A minibinder against a Propionibacterium methylase

The target is a methylase from Propionibacterium, possibly a single domain of the full protein. The site is a largely nonpolar stretch where a proline-containing loop runs into a helix. All the structures here are computed, and each verdict on binding is a prediction drawn from a modelled interface, with nothing measured.

The target sequence: MADQHPFARHWNHNSHYYPRIAELLDGHRVVLDVGCGEGTLARYLATGDTVPVGERRDGLKQPQPAPESFDDKDLRHEVVGIDADAKVLAPEAPGVHFMLADAQQLPFPDASFDAVVSVGVLHHLNEDLGLVEMRRVLRPGGRLVVIDTARSPVPFGPLEIRDMAANLVLGLGKTRWRPDTLTAEPDLNWTQSRELIEGNLPGAHWWRVPLWRWVAVWDAPAARRA

The starting binder, 82 residues long: GDDASGRTFAQRFAAALLAVAGDEDDVDGDFDLNDASDEELEELLRYLIEQQPKYAGDLIKQVALKLMIVQVRELLARRARR

On the target, P155, F156 and G157 lie in the loop, and the helix follows with P158, I161, R162, M164, A165, A166, L168 and V169. The binder lays its third helix along this stretch, using L59, I60, V63, L67, M68 and Q71. Its first helix brings F13, A16 and L17 around target P158, joined by F31 from a binder loop. Each design makes one swap in the best binder so far, which I call the template.

The first design, V72T in the third helix, comes out about level with the start in the prediction. Neither valine nor threonine has a lasting contact with the target here, which probably explains why trading a methyl for a hydroxyl matters so little. Neighbouring Q71 loses its contact with target F156 at no evident cost. The starting binder remains the template.

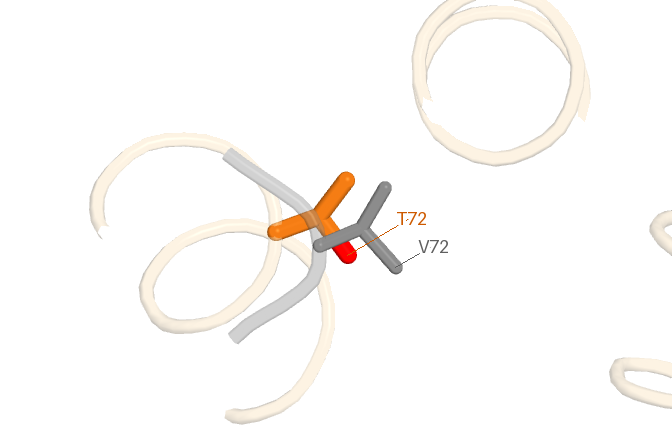
V72T, with no target residue near enough to draw; close-ups show the old side chain in gray, the new one in orange and target residues in blue. Dashes in these pictures mark polar contacts in a single prediction; only those that persist from model to model count as bonds in the text.

I60V, earlier in the same helix, comes out behind in the prediction. Isoleucine spreads over target A165, A166, V169 and L170, whereas valine, a carbon shorter, no longer reaches L170. Alanines project very little from a helix, so the binder presumably has to supply the reach to cover this patch.

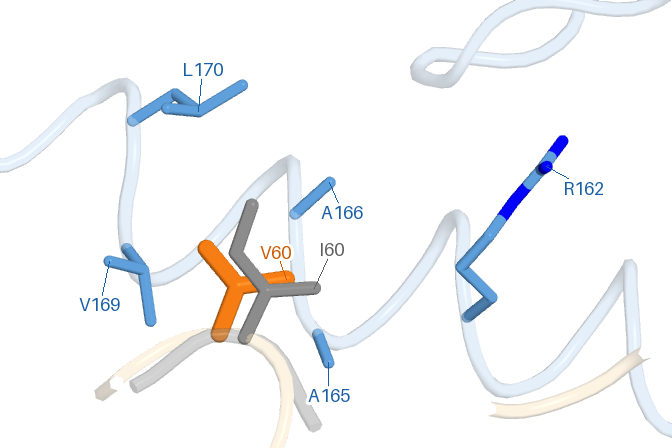
I60V beside target R162, A165, A166, V169 and L170.

With L67V, the predicted result falls far behind. Leucine sits midway along the third helix's contact face, against target M164 and A165. The valine design cannot be placed on the target with confidence, so there are no new contacts to read. My inference is that a shorter side chain, branched close to the backbone and less comfortable in a helix, leaves the centre of the interface poorly filled.

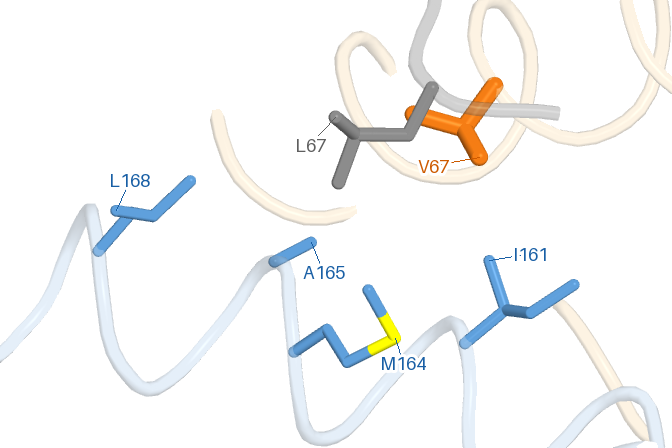
L67V with target I161, M164, A165 and L168.

Next is Q71M, which comes out behind in the prediction. Glutamine, toward the end of the third helix, rests against target F156. Methionine keeps that contact and adds I161, while binder F13 picks up target G157. A nonpolar side chain looks reasonable in these surroundings, and the contacts do not explain the setback.

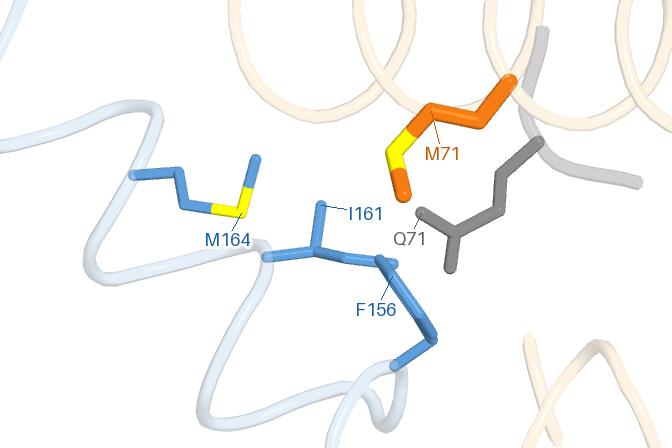
Q71M near target F156, I161 and M164.

In the first helix, F13L also lands behind the template in the prediction. Both side chains touch target P158, so the partner is unchanged. Aromatic rings often stack well against proline, and leucine may simply be a poorer match for that ring than the flat face of phenylalanine.

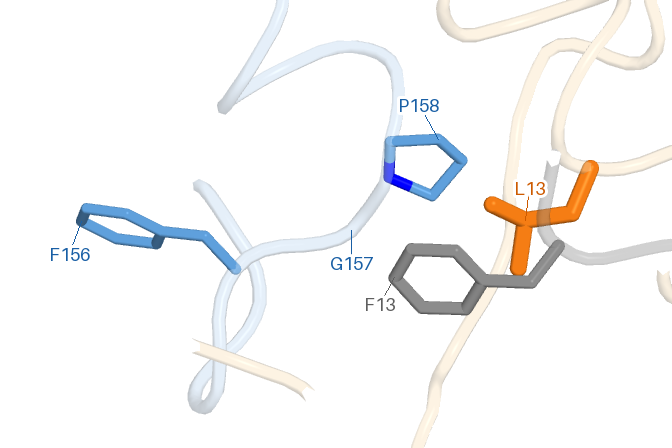
F13L next to target F156, G157 and P158.

Q71Y comes out ahead in the prediction. Where glutamine meets only target F156, tyrosine lies against P155, F156 and I161 and makes a hydrogen bond to the F156 backbone. Binder N34 also comes into contact with target P155. Loops leave backbone groups free to pair, and tyrosine seems to suit this one by offering a ring for the nonpolar side chains and a hydroxyl for the main chain. This design becomes the template.

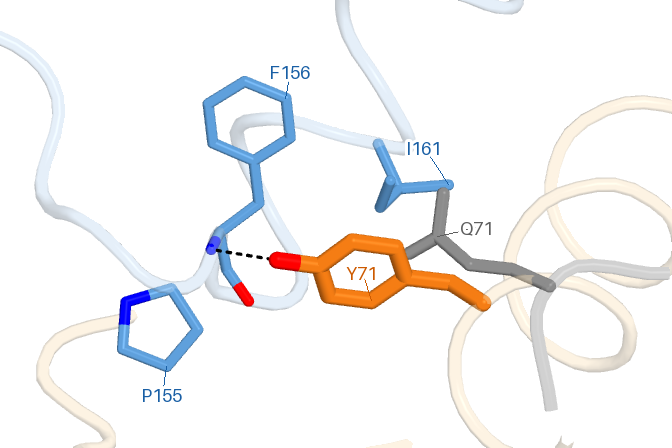
Q71Y among target P155, F156 and I161.

On that background, L33W in the binder's loop drops far behind in the prediction. Leucine only grazes target P155 and F156. Tryptophan presses against F156 and G157 and hydrogen bonds to the F156 backbone, while binder D30 gains a contact with target P153 and hydrogen bonds to T191. But binder N34 and Y71 both lose target P155, and binder L67 loses M164. The bulky indole appears to buy its new contacts by disturbing a more useful arrangement.

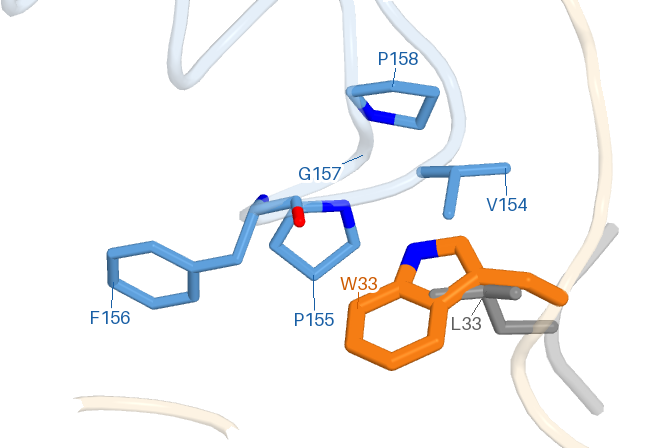
L33W alongside target V154, P155, F156, G157 and P158.

The prediction puts I60M ahead of the template. Methionine keeps target A165, A166 and V169, gives up L170 and reaches R162. In the first helix, binder V20 now meets target P158, L159 and R162 as well. A long, flexible side chain can lie across the alanines and alongside the arginine's hydrocarbon stem, and may let the first helix settle closer. Since valine also loses L170 and falls behind, overall coverage probably matters more than that particular partner. The template now carries Q71Y and I60M.

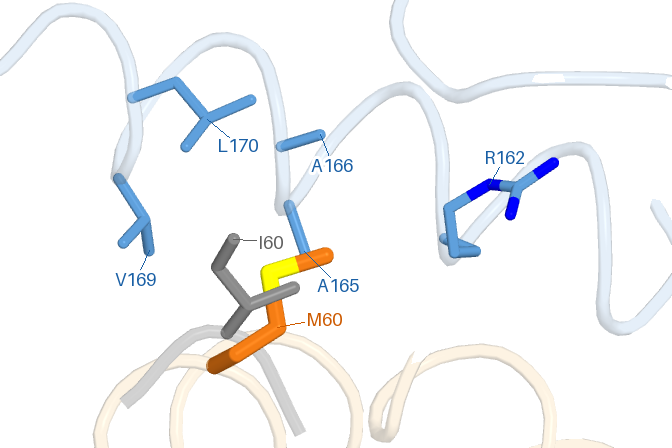
I60M facing target R162, A165, A166, V169 and L170.

D32M, in the binder's loop, comes out behind this template in the prediction. Aspartate just brushes target P155, while methionine makes a contact with P153, at the margin of the site. That may be too little return for replacing a charged, loop-friendly residue with a greasy one.

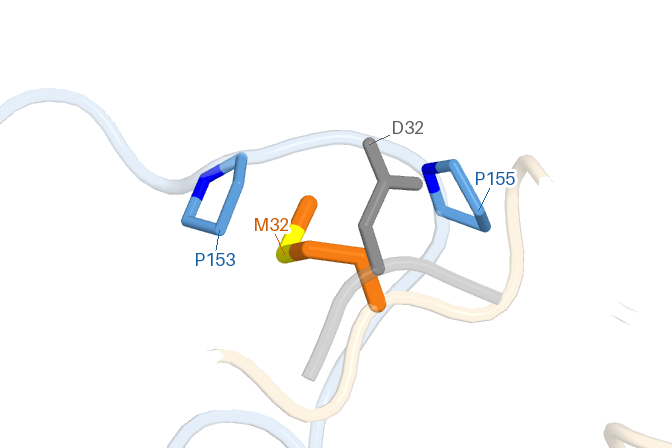
D32M near target P153 and P155.

V63A leaves the prediction about where it was. Valine, in the third helix, touches target A165 and V169, and alanine keeps only A165. Binder L59 and M60 also cover V169 in the template, which could be why the extra bulk is dispensable. With no clear gain, valine stays.

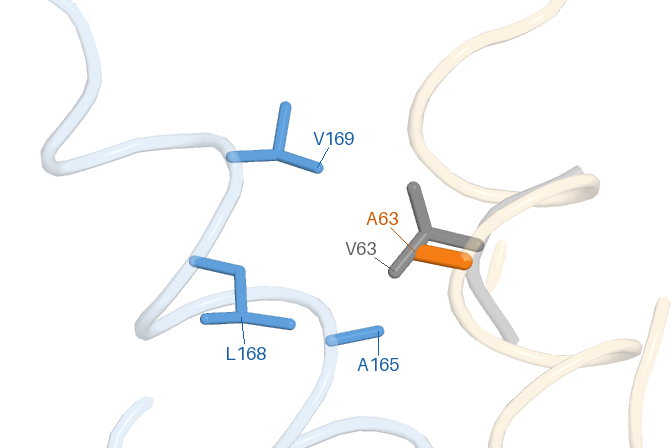
V63A opposite target A165, L168 and V169.

Back in the loop, N34R trails the template in the prediction. Asparagine and arginine both lie against target P155, so the contacts offer no clear cause. The longer, charged side chain finds no salt bridge or new partner that might repay the cost of holding it in place.

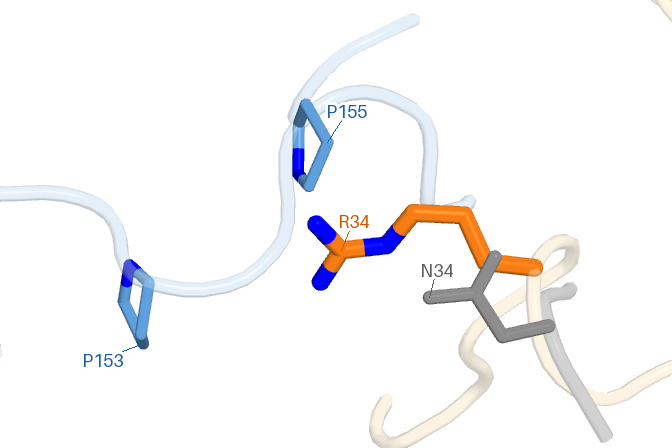
N34R with target P153 and P155, the old binder laid onto the new pose.

Y71F comes out far behind in the prediction. Removing just the hydroxyl takes away the hydrogen bond to the target F156 backbone, and the ring also loses P155 and I161, keeping only its contact with F156. Binder L33, which rests on target P155 in the current template, comes away from it too. This is good evidence within the models that the hydroxyl matters, probably because its hydrogen bond holds the ring where it can meet both loop and helix.

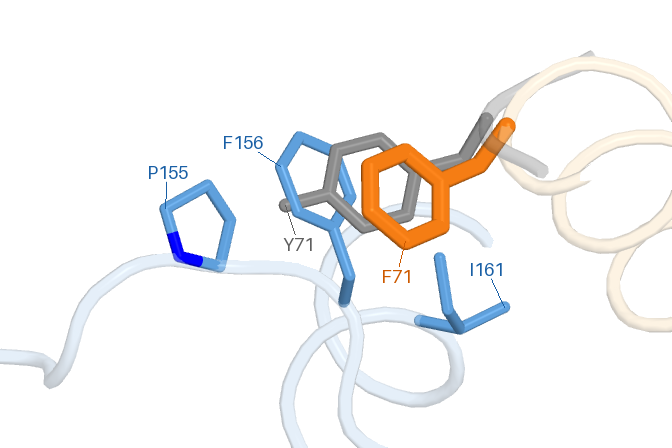
Y71F beside target P155, F156 and I161.

For M60Q, the predicted outcome is again far behind. Glutamine is about as long as methionine, yet it retains only target A165 and A166, letting go of R162 and V169. Length alone is evidently insufficient. An amide is costly to strip of water, and it gains no hydrogen bond to the target here, so the position seems to need nonpolar character as well as reach.

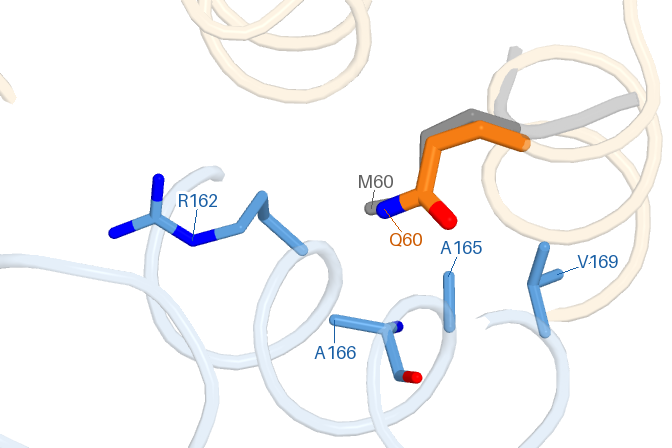
M60Q with target R162, A165, A166 and V169.

L33F finishes behind in the prediction. Leucine contacts target P155, and phenylalanine adds F156, so the contacts alone do not account for the loss. Taken with the tryptophan design, though, it suggests that an aromatic ring is an awkward fit here, perhaps because binder Y71 already occupies the same part of the target loop.

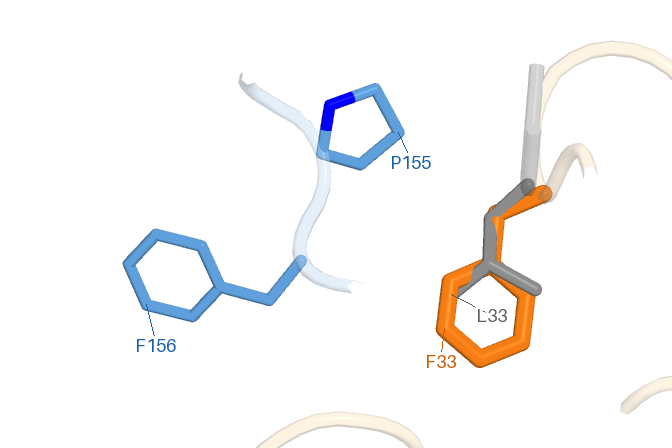
L33F next to target P155 and F156.

The swap L59I comes out roughly even with the template in the prediction. Either side chain reaches from the third helix to target V169, at the far end of the site from the loop. This edge position seems indifferent to where a nonpolar residue of that size branches. Leucine is kept.

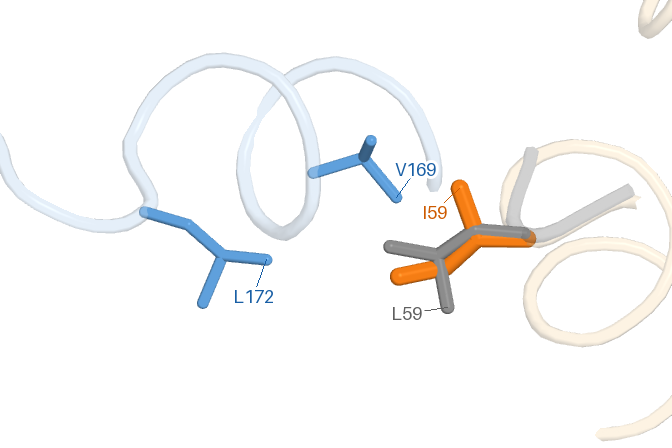
L59I near target V169 and L172.

M68P puts the design behind in the prediction. Proline still touches target I161, as methionine does, but the surroundings rearrange. Binder L33, N34 and Y71 all lose target P155, while binder D32 gains it, F13 reaches target I161, and L33 forms a main-chain hydrogen bond with target F156. Proline lacks the amide hydrogen that a helix needs, so a distorted third helix is a plausible source of these shifts.

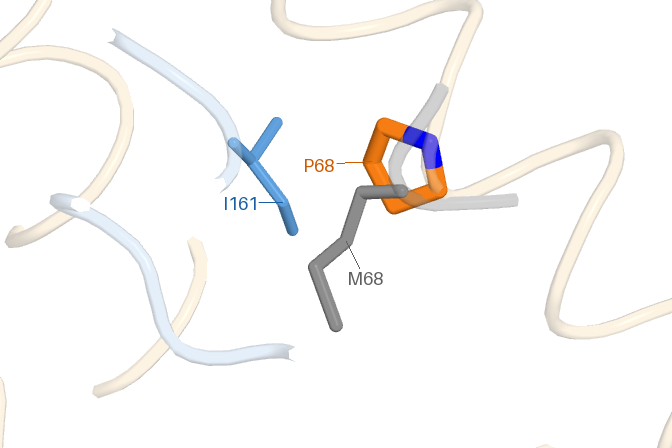
M68P beside target I161.

With V63D, the design comes out far behind in the prediction. Valine faces target A165 and V169, and with aspartate there is no reliable bound arrangement to inspect. Because alanine is tolerated here, losing valine's bulk is unlikely to be the problem. More likely it is the cost of burying a negative charge against nonpolar side chains that cannot compensate for it.

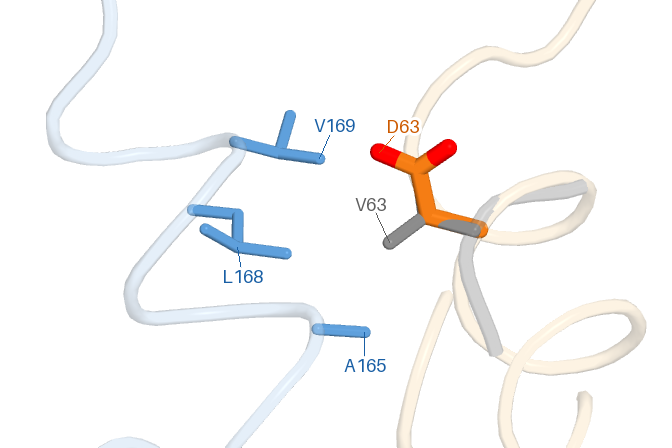
V63D with target A165, L168 and V169.

Y71V falls far behind the template in the prediction. Tyrosine's contacts with target P155, F156 and I161 dwindle to a faint touch on the latter two, the backbone hydrogen bond disappears, and binder L33 loses target P155. Valine appears too short to span the gap, and its side chain has no polar group to offer the backbone.

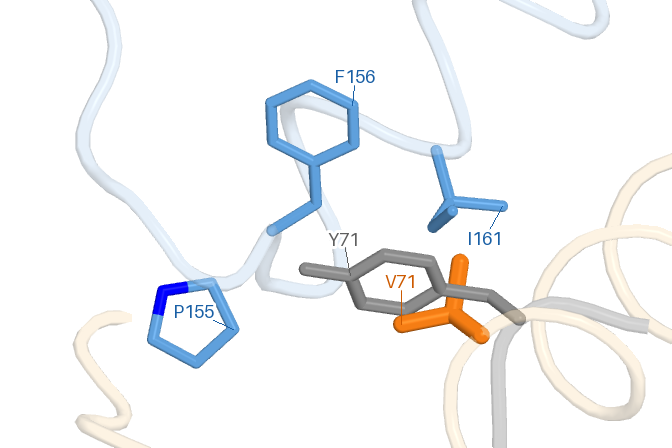
Y71V facing target P155, F156 and I161.

The best design overall is the template carrying I60M and Q71Y. It comes out far ahead of the starting binder in the prediction, and its interface is modelled with confidence.

Its sequence: GDDASGRTFAQRFAAALLAVAGDEDDVDGDFDLNDASDEELEELLRYLIEQQPKYAGDLMKQVALKLMIVYVRELLARRARR

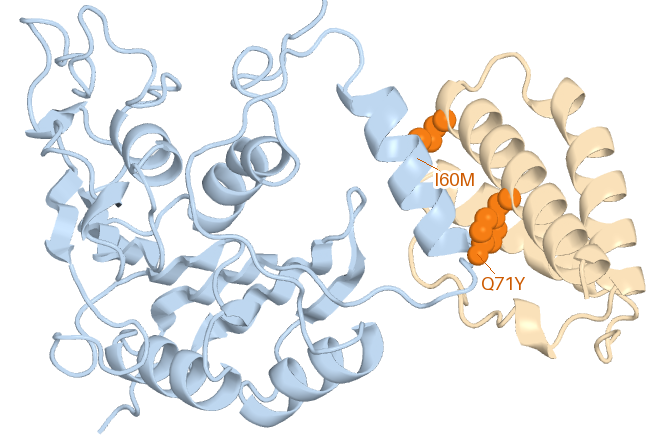
The whole final complex, with the target in pale blue, the binder in pale orange and the changed side chains, M60 and Y71, as orange spheres.

What the predictions favor against this target is a nonpolar helical face laid along the target helix and fastened to the preceding loop by a hydrogen bond. Binder position 71 does best with tyrosine, its ring against target P155, F156 and I161 and its hydroxyl paired with the F156 backbone; glutamine, methionine, phenylalanine and valine all fall short. Position 60 does best with methionine, long, flexible and nonpolar enough to stretch from target R162 to V169. Between them, position 67 favors the reach of leucine toward target M164, A165 and L168, and M68 covers target I161. Position 63 accepts a small nonpolar residue, valine or alanine, and position 59 takes leucine or isoleucine.

Around target P158, the favored design gathers binder F13, A16, L17, V20 and F31. Only position 13 is varied in that group, and there the aromatic ring is preferred to leucine. In the binder's loop, the predictions favor keeping D32, and leaving L33 and N34 against target P155, over the larger replacements tried. They argue against a charge at 63, an amide at 60, shortening 60, 67 or 71, and a proline within the third helix. Added contacts are not enough on their own, since several designs touch new parts of the target and still come out behind in the prediction.